A tyrosine on a helix of bacterial translation initiation factor IF-3 marked this site, with a histidine beside it, hydrophobic strand residues nearby and several lysines around them. All structures and binding outcomes described here were computed, and none was measured.

Target sequence: MKPRYSNHEYSKKKALINENIRSKEVRLISDSSQEIVTTQEALRTARNENLDLVCVSTKSDPPICKIMDYGKHLYEQKKKQKLADKKQREAIVDTKEIQFRPATGIGDLKVKAKKVQEFIDDGDKVKLVMKLRGRENAMKDFALEQFHKFVELVENYEYDYKPNIQGNKILAILKKGAIIKNNER

Starting minibinder, 63 residues: SQARIRENQALIAELREVIGELREEIREPPGGPDAIERKAMTPINREVIGLLERMIERLRAAQ

Here is the predicted structure of the unmutated complex.
């Protein structure tokens, strides 16, 4: 298959399971064996055990497949993602917020950077929100550059949440970094 | 026999390429609305890599 424009090639790589497996045969693997069987036979075996036939590689001929409980893996991954989202949301709510814009004047930037530094030195997390308006929304690369220039005014930090463009905002969360003994200060 | 040795070596080479592919898929960052399905495949891919590595060991021992 030839590469093409990826304008909307946000690729949905759907898991090939059960009836979505189109080959006539599969290489069925387990802890103790491997065997080439017909896809229909493999499907029957999976159904009898209330499991799924999962294709793990199509590059080989026949494709390599394994019988397993795919629903359980998907459920566990959904559960992990839900917990991770909750923890991230709670961290954002509990942090100090500083807002600015790409065109914020240098005097105001220094005041805001000092506040950020004080919060970080005190052990707080800081949510940085750069609001984009009008033409600033069309110039996201420039906005990101201005965001990084602001963050350069702050010392001894790490990202708890890396800068990310969300609609008309750039968000990041800073926290106190590792202590560096020969720090200039 | 020589035919069996050649078949085993060809299969070993194929399995190694599949292992490489699965390792690349594990390193690919999840994204977009289908990220949950991609993340669900990561533990499956790790388990399969282990199985394929053991299969390669068995094929080598049988030579």
């Amino acid at each position: 298959m030839k590469p093409r424009y990826s304008n909307h090639e946000y690729s949905k790589k759907k898991a090939l399971i059960n009836e979505n497996i189109r080959s006539k045969e599969v290489r069925l693997i387990s802890d103790s064996s491997q065997e080439i069987v017909t896809t229909q036979e493999a499907l029957r075996t999976a159904r009898n055990e209330n499991l799924d036939l999962v294709c793990v590689s199509t590059k080989s001929d026949p494709p390599i497949c394994k019988i397993m409980d795919y629903g359980k893996h998907l459920y566990e991954q959904k559960k992990k993602q839900k917990l991770a989202d909750k923890k991230q949301r709670e961290a954002i709510v509990d942090t100090k917020e500083i807002q600015f814009r790409p065109a914020t004047g240098i005097g105001d930037l220094k005041v805001k950077a000092k506040k950020v530094q004080e919060f970080i030195d005190d052990g707080d997390k800081v949510k940085l929100v750069m609001k984009l308006r009008g033409r600033e929304n069309a110039m996201k690369d420039f906005a990101l550059e201005q965001f990084h220039k602001f963050v350069e005014l702050v010392e001894n930090y790490e990202y708890d949440y890396k800068p990310n463009i969300q609609g008309n905002k750039i968000l990041a969360i800073l926290k106190k970094g590792a202590i560096i003994k020969n720090n200039e200060r | 026999s020589q035919a069996r040795i050649r078949e085993n070596q060809a299969l070993i080479a194929e399995l190694r390429e599949v292992i490489g592919e699965l390792r690349e898929e594990i390193r690919e960052p999840p994204g977009g609305p289908d990220a949950i399905e991609r993340k669900a495949m990561t533990p499956i891919n790790r388990e399969v890599i282990g199985l394929l590595e053991r299969m390669i060991e068995r094929l080598r021992a049988a030579q």

The binder's second helix laid I44 against the target's M68, Y70 and H73, set V48 on V56, and paired E47 with K66. Its first helix reached the target's R27, I64 and the stretch from S57 to D61. Each variant was built on the working design, meaning the best one so far, and compared with it.

## Variant 1: E21Q

The swap E21Q, in the first helix, was predicted to be tolerated, and the starting design stayed in place. Glutamine kept the hydrogen bond to target S57 and the contact with K59, suggesting that the charge was dispensable. Binder R58 lost its hydrogen bond to the backbone of target D31 at no evident cost.

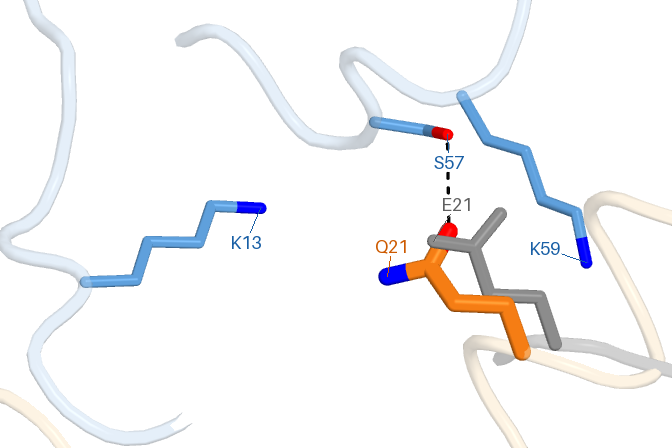
E21Q is shown with the old side chain in gray, the new one in orange, and target K13, S57 and K59 in blue. These views use one predicted model apiece and draw its polar contacts as dashes; some don't hold up in repeat predictions, and the text doesn't count them.

## Variant 2: L11Y and I44T

Together, L11Y and I44T were predicted to diminish binding. L11 had rested against target R27 and I44 against M68, Y70 and H73, but the variant could not be placed reliably. Small, polar threonine may have suited that largely nonpolar patch poorly, though the bulkier tyrosine could also have been responsible.

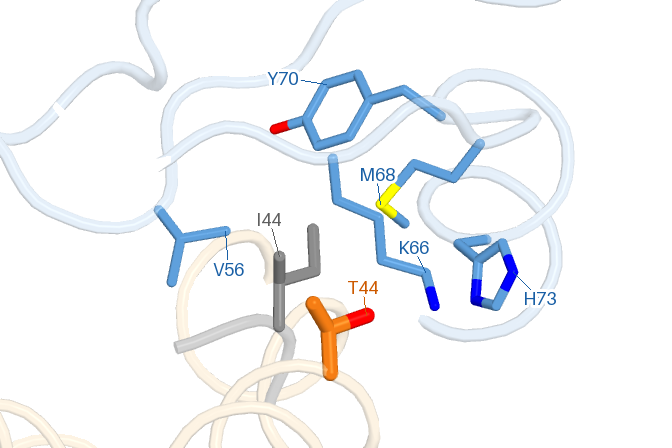
I44T is shown among target V56, K66, M68, Y70 and H73.

## Variant 3: A40Q and E47R

The second-helix pair A40Q and E47R was predicted to be severely damaging. A40 had lain against target L74 and Q77, and E47 had formed a salt bridge with K66. No dependable pose emerged, so repulsion between arginine and that lysine, or crowding by glutamine, remained conjecture.

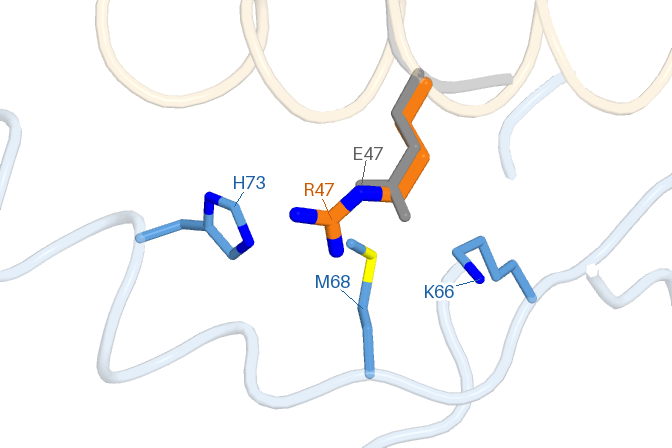
E47R is overlaid on the earlier pose, beside target K66, M68 and H73.

## Variant 4: I44L

With I44L alone, predicted affinity decreased sharply. The model no longer settled on a placement for the binder. Leucine matches isoleucine in size and hydrophobicity but branches one carbon farther out, so the surface formed by target M68, Y70 and H73 probably selected for shape.

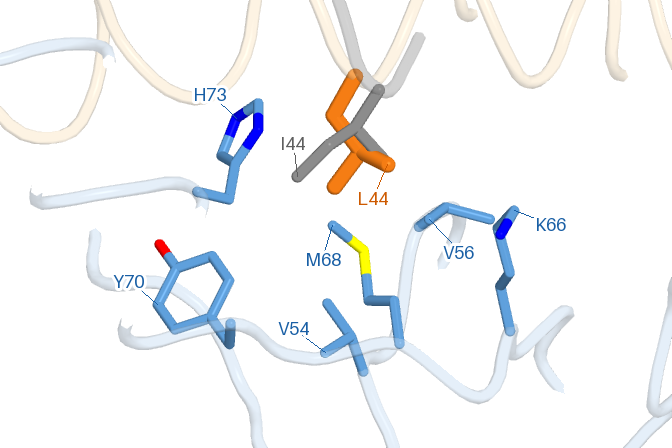
I44L is shown with target V54, V56, K66, M68, Y70 and H73.

## Variant 5: E37N

The predicted effect of E37N, in the second helix, was negative. E37 had only grazed target K14, A15, Y70 and L74, and the variant's pose was uncertain. Such light contacts did not explain the loss, although the acid may have offered a general attraction to this lysine-rich target.

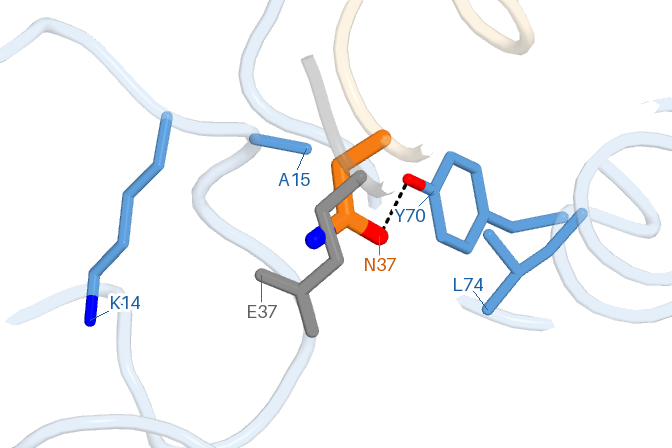
E37N is shown near target K14, A15, Y70 and L74.

## Variant 6: A40V and V48H

A variant carrying A40V and V48H was predicted to bind far worse. A40 had met target L74 and Q77, and V48 had met V56, but no trustworthy arrangement replaced these contacts. A larger, polar histidine plausibly fitted the hydrophobic strands badly, though this variant did not separate the swaps.

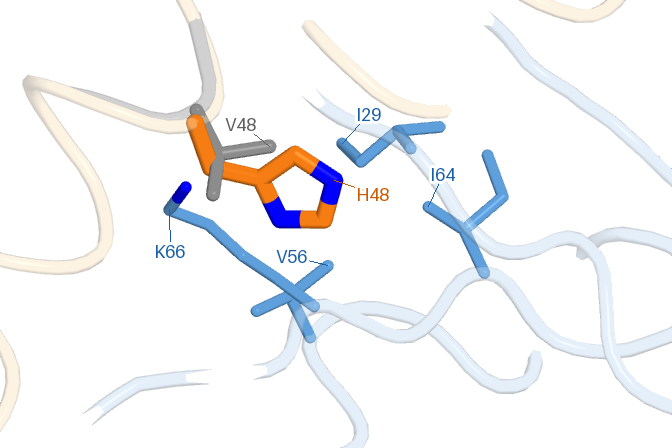
V48H is overlaid on the earlier pose, with target I29, V56, I64 and K66.

## Variant 7: E47Q

On its own, E47Q was predicted to be damaging. The salt bridge and packing with target K66 dwindled to a glancing touch, and a new hydrogen bond from the binder's A40 backbone to target H73 did not compensate. Since glutamine has nearly the shape of glutamate, the charge was probably what mattered.

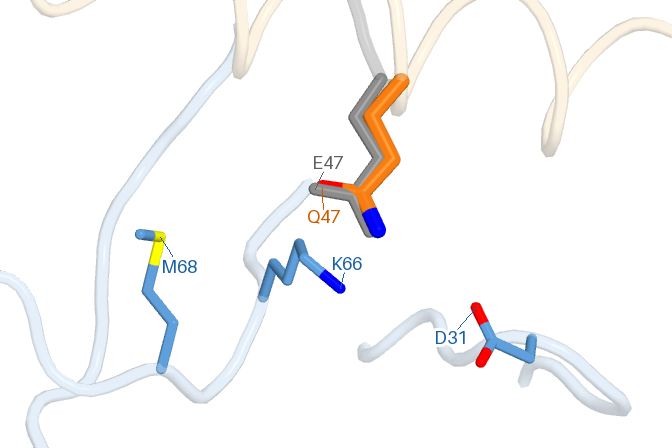
E47Q is shown beside target D31, K66 and M68.

## Variant 8: E14N and I44H

Combining E14N with I44H had a strongly negative predicted effect. E14 had touched target S60 and hydrogen-bonded to the D61 backbone, while I44 had occupied the Y70 patch. Shorter asparagine might have fallen short of the loop, or histidine might have fitted the patch poorly, but without a credible pose neither could be singled out.

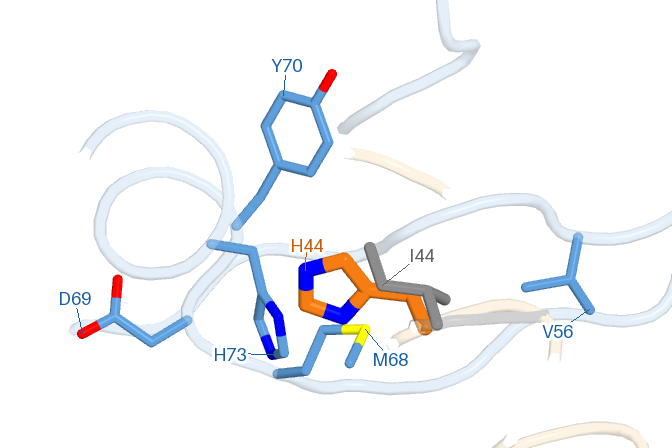
I44H is overlaid on the earlier pose, among target V56, M68, D69, Y70 and H73.

## Variant 9: G32F

G32F, in the binder's loop, was predicted to be advantageous, and this variant became the working design. Glycine had only brushed target Y10, whereas phenylalanine lay against K13, K14 and A15, presumably exploiting the lysines' nonpolar stems. Elsewhere, binder E37 gained a hydrogen bond to target Y70 and binder I36 replaced A40 against target L74, while the first helix lost some packing.

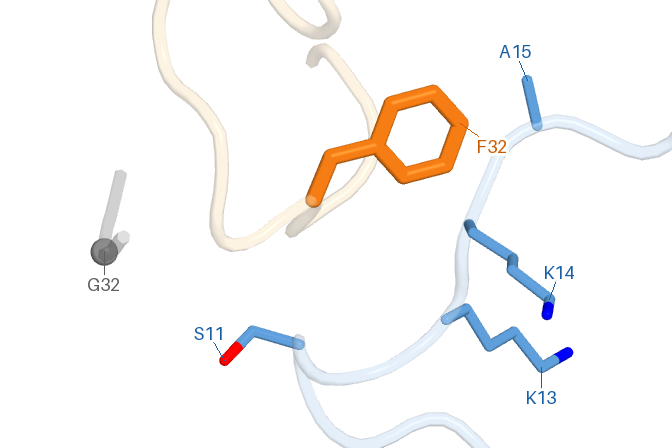
G32F is shown by target S11, K13, K14 and A15, with the old binder overlaid on the new pose.

## Variant 10: A40V

A40V alone left predicted affinity about the same and was not kept. Alanine had touched just target Q77, while valine also reached Y70, H73 and L74. Binder E37 lost its contacts with Y70 and L74, perhaps cancelling the gain. This tolerance pointed to V48H as the likelier problem in variant 6, albeit on a different background.

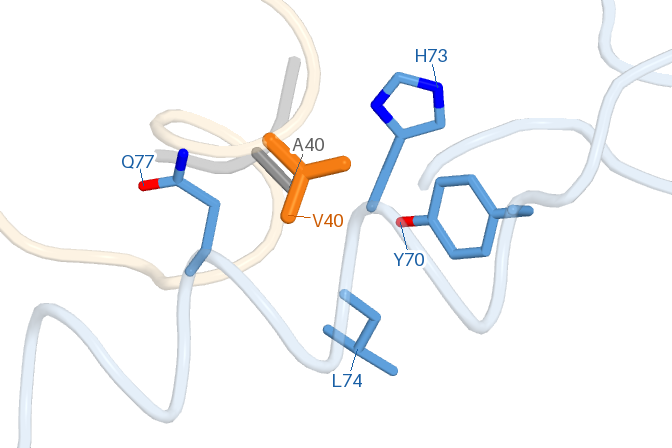
A40V is shown against target Y70, H73, L74 and Q77.

## Variant 11: A40V and T42I

A40V with T42I was predicted to be tolerated, and the working design was unchanged. Valine again spread across the target helix as binder E37 lost its hold there. Position 42, in the second helix, made no lasting target contact as either threonine or isoleucine.

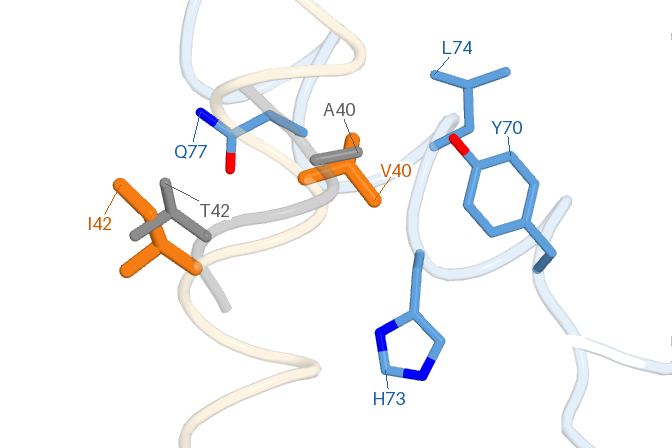
A40V and T42I are shown with target Y70, H73, L74 and Q77.

## Variant 12: P29D and F32G

Predicted affinity decreased with the loop swaps P29D and F32G, so the working design kept F32. Position 29 stayed clear of the target, and glycine gave up the ring's contacts with target K13, K14 and A15. Several starting contacts returned, so the loss probably reflected an undoing of variant 9.

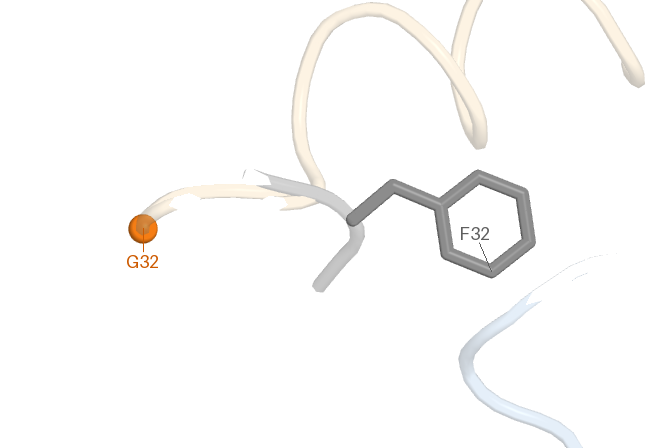
F32G is shown with the old binder overlaid on the new pose and no target residue near enough to draw.

## Variant 13: F32G and T42I

F32G with T42I was predicted to boost binding greatly, giving a new working design. Neither new residue held a steady contact with the target, but the binder shifted. Its E7 gained a salt bridge with target R27, and its E7 and N8 both hydrogen-bonded to target Q34. Packing was lost between binder V18, E21 and I36 and target I64, K59 and L74, respectively.

This sequence differed from the start only by T42I, which tied the gain over the start to that swap. Isoleucine may have stabilized the helix or altered how the two helices sat together. Its lack of effect alongside F32 and V40 in variant 11 suggested that the benefit depended on context.

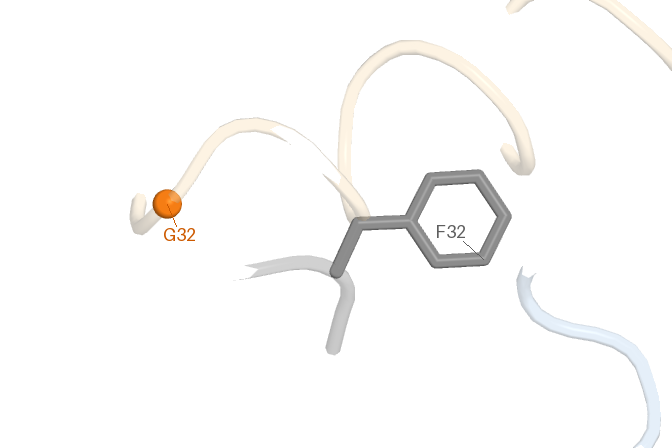
F32G is shown without target residues, none being close enough, and with the old binder overlaid on the new pose.

## Variant 14: M41L and I44V

The predicted effect of M41L with I44V was neutral, and neither was carried forward. Binder residue 41 moved from target V54 and V56 to A15 and Y70. Valine at 44 kept target V56, M68 and H73 but lost Y70. Unlike leucine, threonine or histidine, valine is both nonpolar and beta-branched, which may explain its acceptance, though L41 could have compensated.

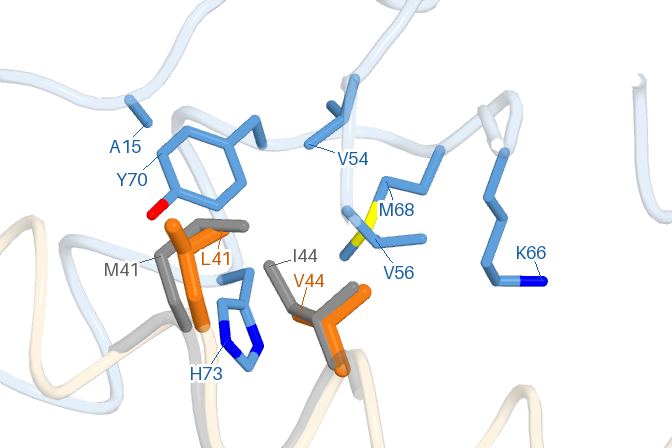
I44V and M41L are shown with target A15, V54, V56, K66, M68, Y70 and H73.

## Variant 15: E21K

The charge reversal E21K was predicted to be tolerated but was not adopted. In the shifted pose, E21 had formed a salt bridge with target K59, whereas lysine found no stable partner. That bridge apparently contributed little, as is common for ion pairs exposed to water.

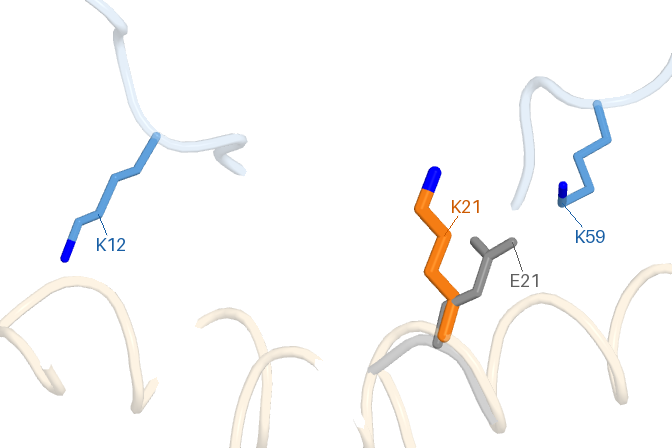
E21K is shown near target K12 and K59.

## Variant 16: P29D

With P29D alone, the binder was predicted to bind better, and the swap was kept. Neither proline nor aspartate engaged the target consistently, so contacts did not explain the gain. A more flexible loop or added negative charge near a basic target might have helped, with any such benefit in variant 12 outweighed by the loss of F32.

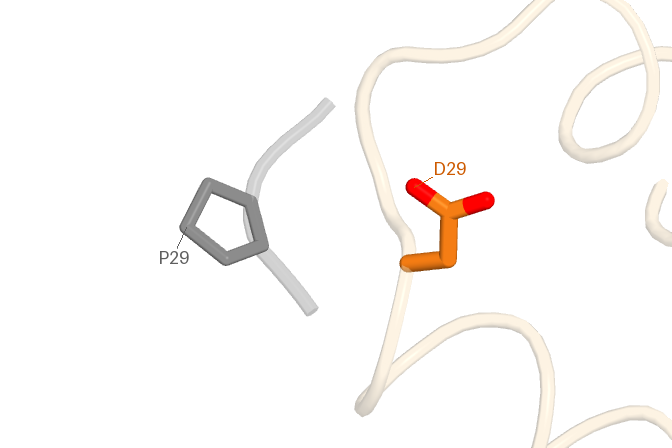
P29D is shown with the old binder overlaid on the new pose and no target residue within drawing range.

## What the predictions favored

The best design was variant 16, which carried P29D and T42I and was predicted to bind far better than the start, with a confidently modelled interface.

Final sequence: SQARIRENQALIAELREVIGELREEIREDPGGPDAIERKAMIPINREVIGLLERMIERLRAAQ

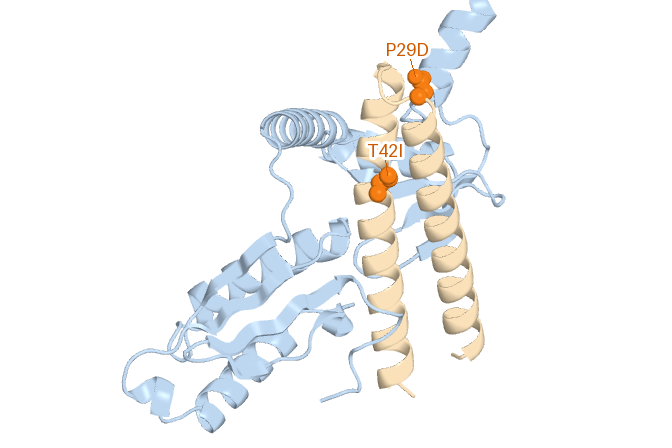
The whole final complex is shown with the target in pale blue, the binder in pale orange, and the P29D and T42I side chains as orange spheres.

The predictions favored a hydrophobic face on the binder's second helix. At its center, I44 met target V56, M68, Y70 and H73, while binder M41, V48 and L51 covered the strand residues V54, V56 and I29. Position 44 appeared to need a nonpolar, beta-branched side chain, and position 47 an acid facing target K66. The first helix added polar contacts, from E7 and N8 to the target's R27 and Q34 region and from E14 to its S57 and S60.

Away from direct contact, the predictions preferred aspartate at 29 and isoleucine at 42, with glycine at 32. Position 21 accepted either charge, and position 40 had room for valine. The changes to avoid were leucine at 44 and loss of the acid at 37 or 47. On the weaker evidence of paired swaps, the predictions also disfavored polar residues at 44 and histidine at 48.